Biochemist: The target is a response regulator from an Acidobacteriota bacterium, possibly just one domain of it.

Target sequence: MGLRPSGCLLGRRRGSSVMERPTVLLVEDNRLLRWCVSCALNSGGCSVLAPETVEEALRLMPGQKFNVLVTDCRLTDGHDGFEILARIREQYPQISSILISAESDPQLTMRAQQAGFNVIIEKPCPVAEIVGAVHALAGVTP

Starting minibinder: MIRSYGDIKVSIEDRRDEDGDEVIVVVIVFPDFFFEATFKREEFNAENAFSRLYKRLSRYRGFSRRYARDAVRLARKLAKER

Structure prediction before any mutation:
Amino acid sequence: MGLRPSGCLLGRRRGSSVMERPTVLLVEDNRLLRWCVSCALNSGGCSVLAPETVEEALRLMPGQKFNVLVTDCRLTDGHDGFEILARIREQYPQISSILISAESDPQLTMRAQQAGFNVIIEKPCPVAEIVGAVHALAGVTP
Amino acid sequence: MIRSYGDIKVSIEDRRDEDGDEVIVVVIVFPDFFFEATFKREEFNAENAFSRLYKRLSRYRGFSRRYARDAVRLARKLAKER
């Protein structure tokens, strides 16, 4: 672990040893949670795209590259995080993914692992846990 | 609508659950974590809804009772303004 990366050549390097900000697609339709998690991710050295709706997220996917998906398990308008993962994998088959869930039970955990979620985080949640999981999945050490 | 008091932010939103029933989602954000509670509409309109919210917040170990009281007071205030 070196000095803080804010003074380095971050942003100019890609796929190298370190220093690139993980790029996160955040799918969370609650405005306050979306704001909270986005702020924490940005402060934690991530670049975040946080669309307001699932439809906007799906529309924006083809034009962007993402390292990590962070999605709520339950979303409005009949969508859920499992659908989001399935859809994003059509564009990004190897995307790393985090599911945020209101509660944990063994069947949900097994279903999420079988669907390909790498991490499941239960609410209530320290925001640092989400930031740490993103960095671990992106292969970037802050 | 989002309402703030000090470091605490609260939102209250109407949603439908997976069965199509009306629910109220209360989200509370603190400086280092967030909390979410979902109520059936009838439960949210019950006189004891906010004492139940307080009990749920108070069970989280790293959380001060003062923050729990302030958060519930803010949520009650926001609920009256809807």

Structural biologist: Every structure and binding outcome here is computed rather than measured.

Biochemist: What does Arg15→Lys + Phe34→Leu + Ala68→Ile do to the binder?

Structural biologist: Predicted affinity increases, and this candidate becomes the incumbent. Leu34, on the binder's fourth strand, keeps the backbone hydrogen bond to target Cys125 and the packing against Leu33, Lys123 and Val127, while giving up Cys36 and Ile130. Lys15 retains the salt bridge to target Asp29, and Ile68 has no steady target contact. Leucine may fit this hydrophobic patch more comfortably, but no edit is isolated.

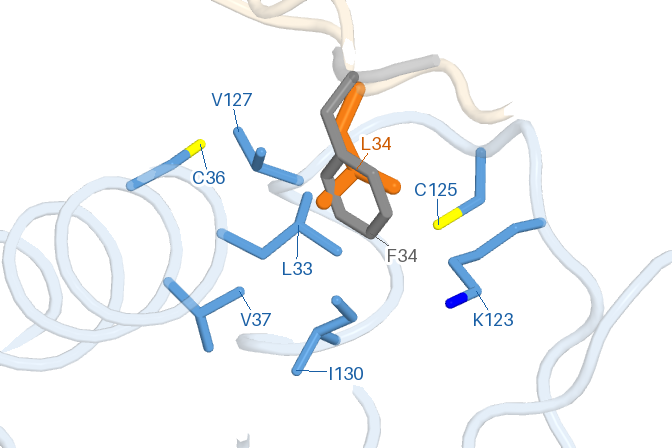
Phe34→Leu near target Leu33, Cys125 and Val127, with the old side chain gray, the new one orange and target residues blue. Each close-up shows one of several predicted models, with close polar atoms joined by dashes; only those that persist from model to model count as bonds in the text.

Biochemist: How about Lys9→Pro + Leu34→Lys?

Structural biologist: The modelled interaction gets much weaker, and the binder has no reliable placement. Lys9 normally lies against target Leu32 and Trp35. Proline could disrupt its strand, while lysine at 34 would bring a charge into the hydrophobic patch.

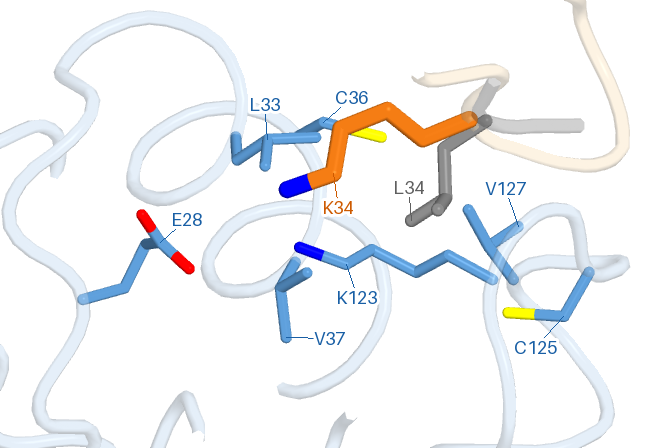
Leu34→Lys, laid onto the earlier design's pose, near target Leu33, Cys125 and Val127.

Biochemist: And Val27→Ala + Phe35→Thr + Lys80→Arg?

Structural biologist: That combination is predicted to be harmful. On the third strand, Ala27 still touches target Leu33 but no longer reaches Leu32. Thr35 stays against target Pro124, and helical position 80 makes no lasting contact either way. Trimming two hydrophobic side chains together may cost too much packing.

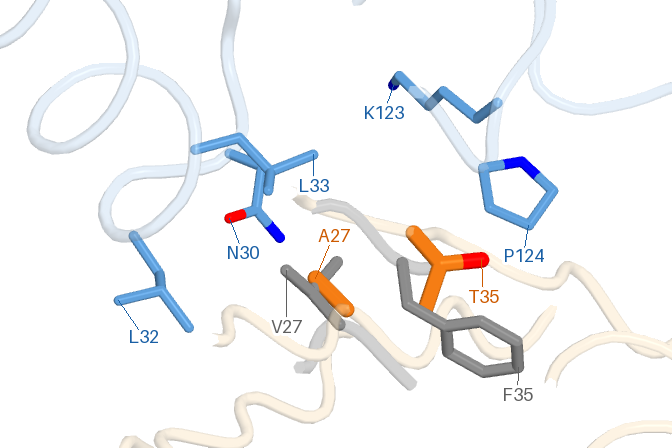
Val27→Ala and Phe35→Thr, with target Leu32, Leu33 and Pro124.

Biochemist: What comes of Leu34→Met + Arg56→Pro?

Structural biologist: The modelled interface deteriorates. Methionine keeps leucine's contacts and adds target Val37, Ile100 and Ile130, so a wider reach is no guarantee of improvement. Position 56 has no steady target contact here, but it sits in the binder's second helix, which proline could distort.

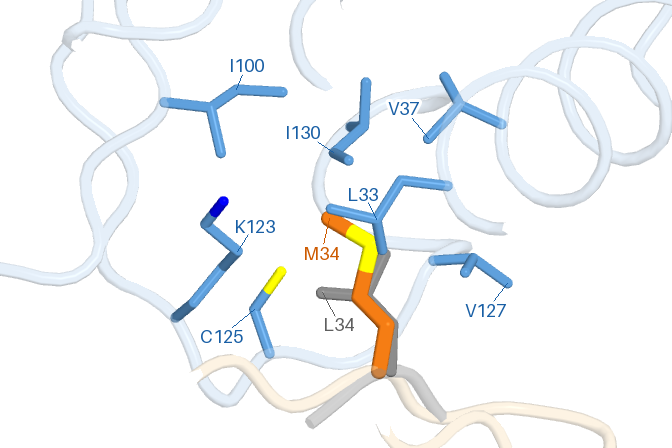
Leu34→Met among target Leu33, Val37, Ile100 and Ile130.

Biochemist: Where does Lys9→Glu + Arg59→Tyr leave us?

Structural biologist: Predicted affinity decreases. Glu9 holds on to target Leu32 but loses Trp35, and binder Leu34 slips off target Lys123. Neither residue at helical position 59 engages the target consistently. Glutamate may suit this nonpolar surface less well than lysine's longer hydrocarbon stretch.

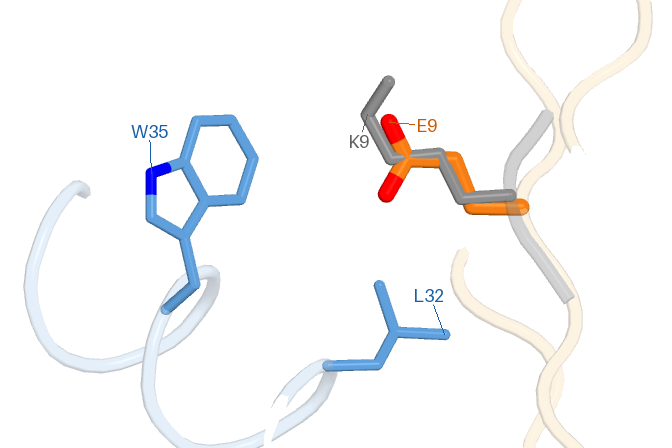
Lys9→Glu beside target Leu32 and Trp35.

Biochemist: What about Glu13→Pro + Phe33→Leu?

Structural biologist: They are predicted to be very harmful, leaving no dependable binding pose. In the incumbent, Glu13 hydrogen-bonds to target Asn30, and Phe33 covers the target loop from Pro124 to Pro126. Proline removes that hydrogen-bonding side chain and could buckle the second strand, though the leucine may also contribute.

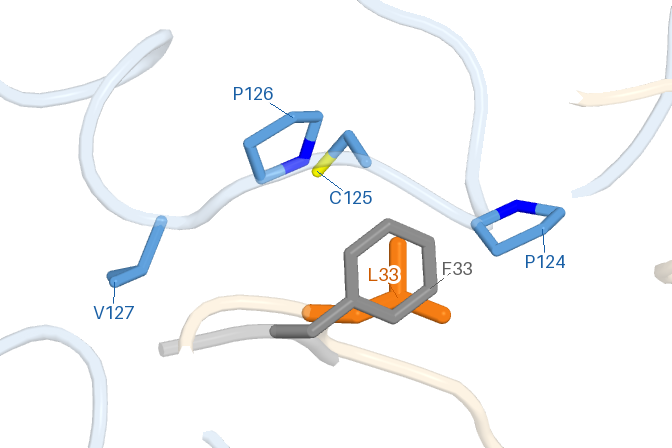
Phe33→Leu with target Pro124, Cys125, Pro126 and Val127.

Biochemist: How does Glu18→Val + Glu36→Leu fare?

Structural biologist: Predicted affinity decreases sharply. Both salt bridges disappear: Glu18's from a binder loop to target Arg74, and Glu36's from the fourth strand to target Lys123. Val18 touches target Asp80 instead, and Leu36 rests against Ala102 and Lys123. Nonpolar side chains probably compensate poorly in such charged surroundings.

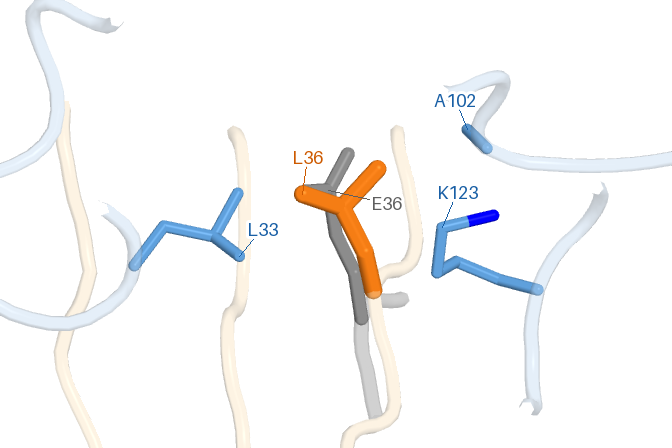
Glu36→Leu near target Leu33, Ala102 and Lys123.

Biochemist: Take Lys15→Ala + Leu34→Gln + Phe35→Tyr.

Structural biologist: The modelled interface deteriorates badly, and the binder's position becomes uncertain. Alanine cannot make Lys15's salt bridge to target Asp29, glutamine brings a polar amide to the hydrophobic patch, and tyrosine adds a hydroxyl to the ring beside target Pro124. The first two look costlier, but that is inference.

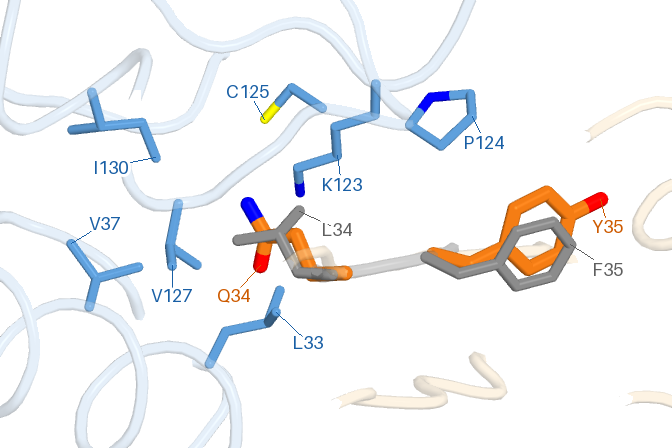
Leu34→Gln and Phe35→Tyr, with target Leu33, Pro124, Cys125 and Val127.

Biochemist: What happens with Val10→Leu + Glu36→Asn?

Structural biologist: The modelled interaction gets far weaker. Asn36 replaces the salt bridge to target Lys123 with a hydrogen bond and touches target Leu33. Position 10 only grazes target Leu32 before and after, but neighbouring Ser11 loses its contact there. The larger leucine might shift the second strand; the contacts alone don't explain so large a drop.

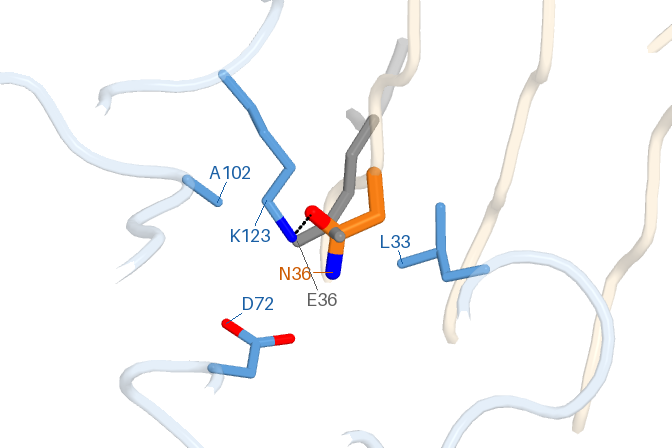
Glu36→Asn with target Leu33, Asp72, Ala102 and Lys123.

Biochemist: And Asp32→Phe + Phe33→Tyr + Leu34→Met?

Structural biologist: Predicted affinity decreases. Phe32, in the loop before the fourth strand, preserves the backbone hydrogen bond to target Val127. Tyr33 loses target Pro124, while Met34 again reaches Val37, Ile100 and Ile130 but leaves Val127. Both methionine candidates fall short, although each carries other edits.

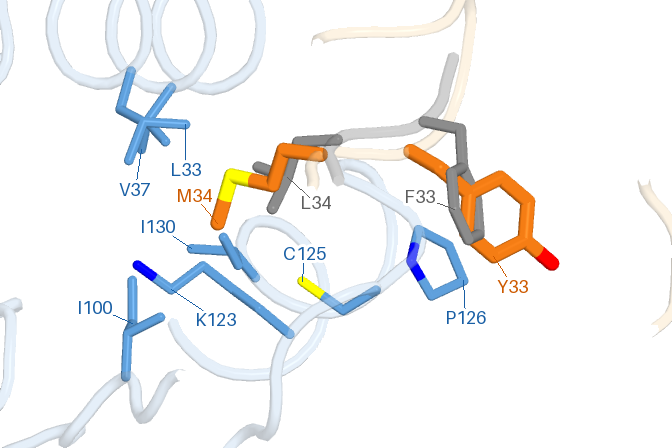
Leu34→Met and Phe33→Tyr, with target Val37, Ile100, Pro126 and Ile130.

Biochemist: What is the effect of Val27→Asp + Asp32→Ser?

Structural biologist: The pair is predicted to be strongly harmful. Asp27 gains a hydrogen bond to target Asn30 but loses Leu32, and binder Leu34 comes away from target Leu33 and Lys123. Ser32 keeps its backbone bond. A carboxylate pressed against target Leu33 is the likelier problem, since burying charge is expensive.

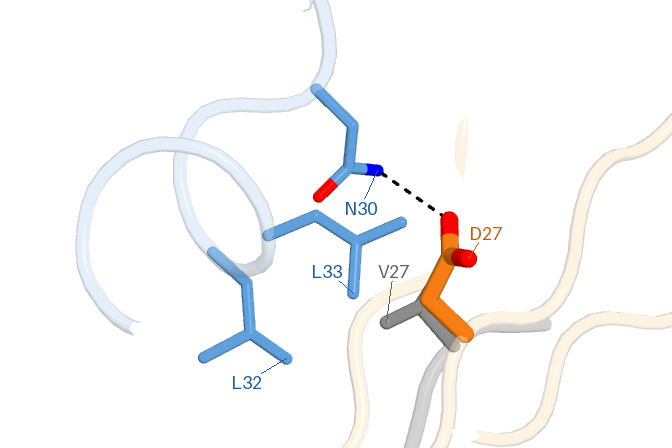
Val27→Asp beside target Asn30, Leu32 and Leu33.

Biochemist: How about Ser11→Leu + Glu36→Trp?

Structural biologist: The modelled interface deteriorates severely, with no convincing docked arrangement. Leucine cannot reproduce Ser11's hydrogen bond to target Asn30, and tryptophan cannot pair with Lys123 as glutamate does. Both are also bulkier, so crowding is plausible.

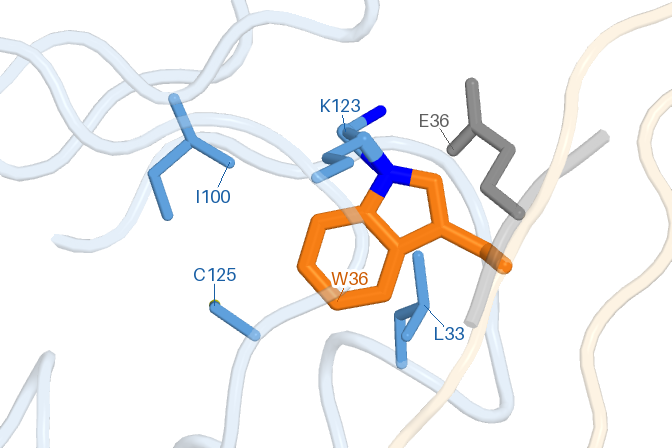
Glu36→Trp near target Leu33, Ile100, Lys123 and Cys125.

Biochemist: What does Glu18→Lys + Tyr60→Ile give?

Structural biologist: The modelled interaction gets stronger, making this the new incumbent. Lys18 gives up the salt bridge to target Arg74 without finding a steady partner here. Ile60, also in a loop, takes over tyrosine's packing against target Pro124, and binder Val27 gains contact with target Asn30. The Arg74 bridge appears dispensable, but these contacts don't clearly explain the gain.

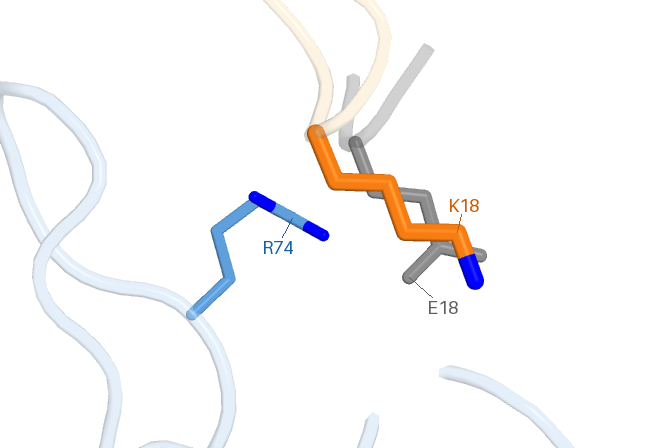
Glu18→Lys with target Arg74.

Biochemist: And Val27→Ala + Glu36→Ser?

Structural biologist: Predicted affinity increases, so both edits join the incumbent. Ser36 hydrogen-bonds to target Lys123, sacrificing the salt bridge but removing a negative charge near target Asp72. Ala27 touches only target Leu33, while binder Glu13 and Lys15 gain hydrogen bonds to the backbone of target Arg31 and Asp29, respectively.

Smaller side chains may let the sheet settle more favorably. Charge relief alone isn't a sufficient explanation, since leucine, asparagine and tryptophan at 36 remove that charge too. Alanine at 27 also appears in an earlier, weaker candidate, so context seems to matter.

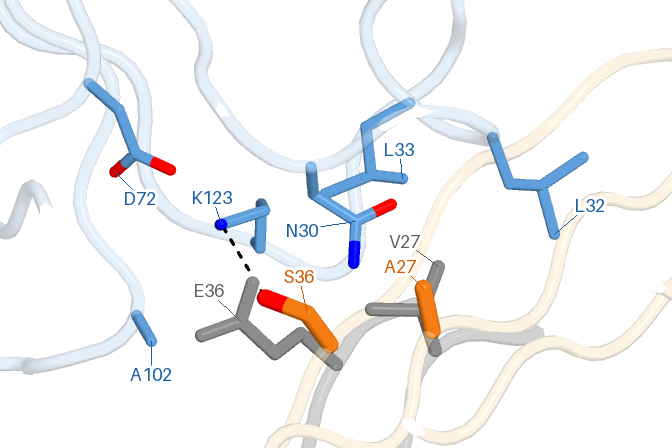
Glu36→Ser and Val27→Ala, with target Leu33, Asp72 and Lys123.

Biochemist: What comes of Lys9→Phe + Phe35→Thr?

Structural biologist: They are predicted to be harmless, without an advantage, and the incumbent stays. Phe9 keeps target Leu32 but loses Trp35, suggesting that the tryptophan contact is optional. Thr35 still meets target Pro124, now joined by binder Arg56, so an aromatic ring at 35 seems unnecessary in this setting.

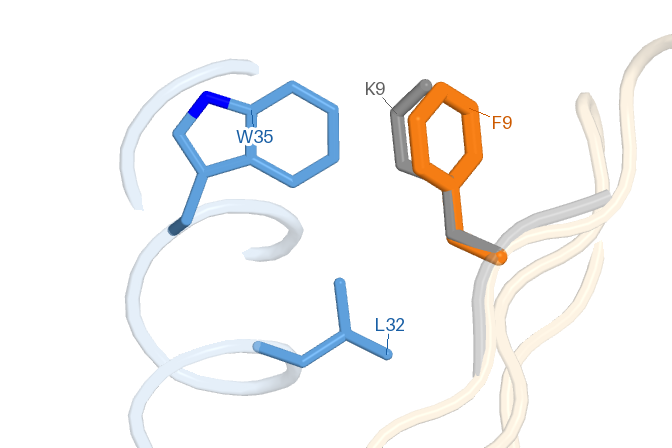
Lys9→Phe beside target Leu32 and Trp35.

Biochemist: How does Phe35→Leu + Ile60→Tyr compare?

Structural biologist: The modelled interaction gets weaker. Both positions still lie against target Pro124, so lost contacts don't account for it. This undoes the isoleucine from an earlier improvement, hinting that it fits beside the proline better than tyrosine, though Leu35 could be responsible.

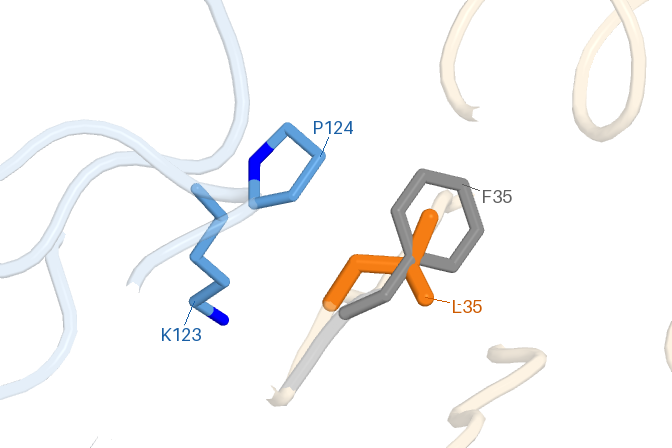
Phe35→Leu with target Lys123 and Pro124.

Biochemist: What about Ser11→Asp + Phe33→Ser + Arg56→Glu?

Structural biologist: Predicted affinity is essentially unchanged, so the edits aren't kept. Asp11 adds a hydrogen bond to target Asn30 and a salt bridge to Arg31, which binder Glu13 now pairs with too. Meanwhile Ser33 only skims the target loop that phenylalanine covered, and Glu56 loses arginine's hydrogen bond to the backbone of target Ala102. Gains and losses may cancel.

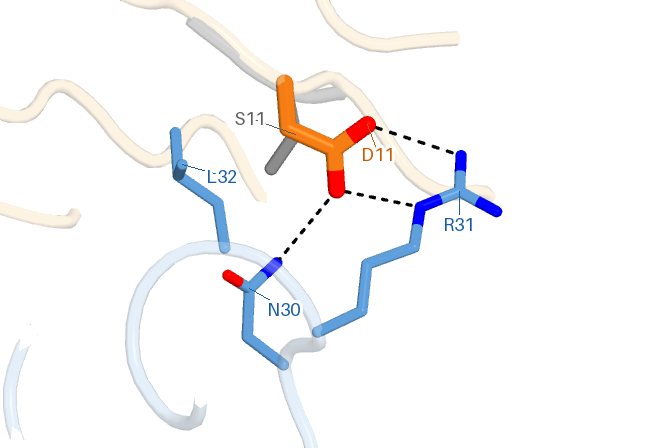
Ser11→Asp near target Asn30, Arg31 and Leu32.

Biochemist: And Ile2→Leu + Phe35→Tyr?

Structural biologist: The modelled interface holds about level, and the incumbent remains. Leu2, on the first strand, meets target Leu32 just as isoleucine does. Tyr35 keeps target Pro124 and adds Lys123. Both swaps are conservative, and tyrosine's tolerance here points toward the other edits in the earlier candidate containing Gln34.

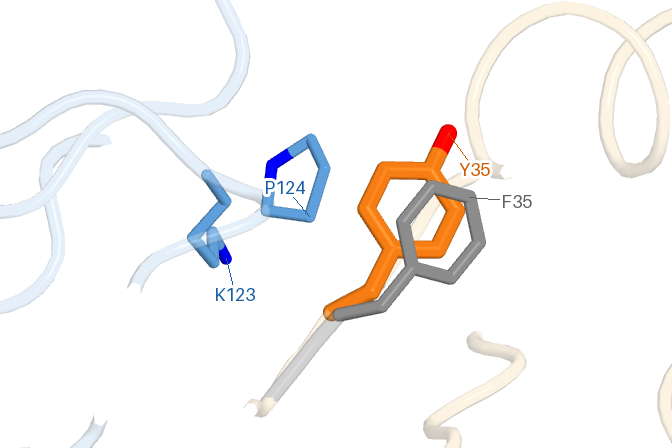
Phe35→Tyr beside target Lys123 and Pro124.

Biochemist: What does Glu13→Phe + Asp32→Tyr + Leu34→Arg do?

Structural biologist: The modelled interaction gets drastically weaker, and no trustworthy pose emerges. Phenylalanine cannot make Glu13's hydrogen bonds to target Asn30 and Arg31. Tyr32 could in principle retain the backbone bond to target Val127, but Arg34 brings a large charged group to the hydrophobic patch, echoing the lysine and glutamine candidates.

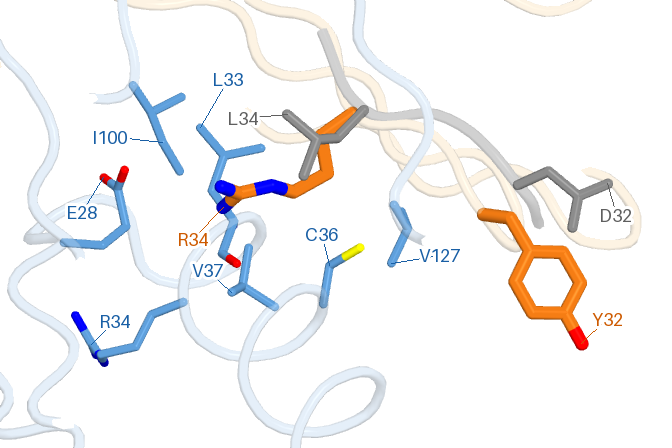
Asp32→Tyr and Leu34→Arg, laid onto the earlier design's pose, near target Leu33, Cys36 and Val127.

Biochemist: Which design is best overall?

Structural biologist: The incumbent carrying Arg15→Lys + Glu18→Lys + Val27→Ala + Phe34→Leu + Glu36→Ser + Tyr60→Ile + Ala68→Ile. Its predicted affinity is far higher than the starting binder's, and its interface is modelled with confidence.

Final sequence: MIRSYGDIKVSIEDKRDKDGDEVIVVAIVFPDFLFSATFKREEFNAENAFSRLYKRLSRIRGFSRRYIRDAVRLARKLAKER

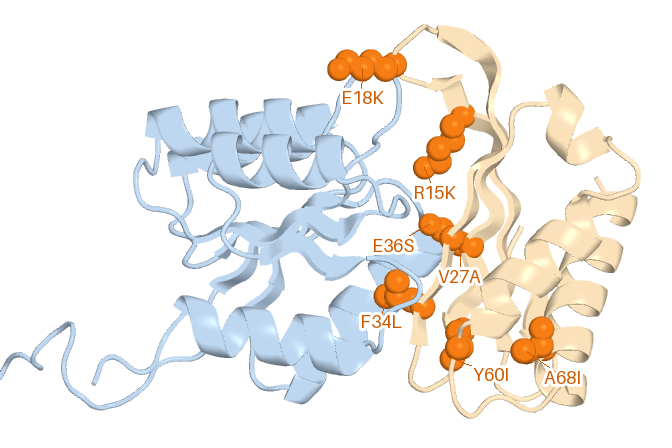
The whole final complex, with the target pale blue, the binder pale orange and side chains that differ from the start as orange spheres.

Biochemist: So what does this target want from a binder?

Structural biologist: The predictions favor a strand anchored by backbone hydrogen bonds from binder positions 32 and 34 to target Val127 and Cys125. Leucine suits 34, against target Leu33, Cys36 and Val127. Binder Ile2, Lys9 and Val29 cover target Leu32, while Phe35 and Ile60 meet Pro124, with some latitude at 2, 9 and 35. Small side chains do well together at 27 and 36: alanine against target Leu33, and serine hydrogen-bonding to Lys123.

Along the polar edge, the favored design pairs binder Glu13 with target Asn30 and Arg31, and Lys15 with Asp29. In the final model, binder Lys18 also finds a salt bridge to target Asp80.

The predictions disfavor charged or polar residues at binder position 34, aspartate at 27, bulky hydrophobic residues at 36, loss of the polar side chains at 13 and 15, and proline within strands or helices. Because every candidate combines edits, these preferences remain inferences.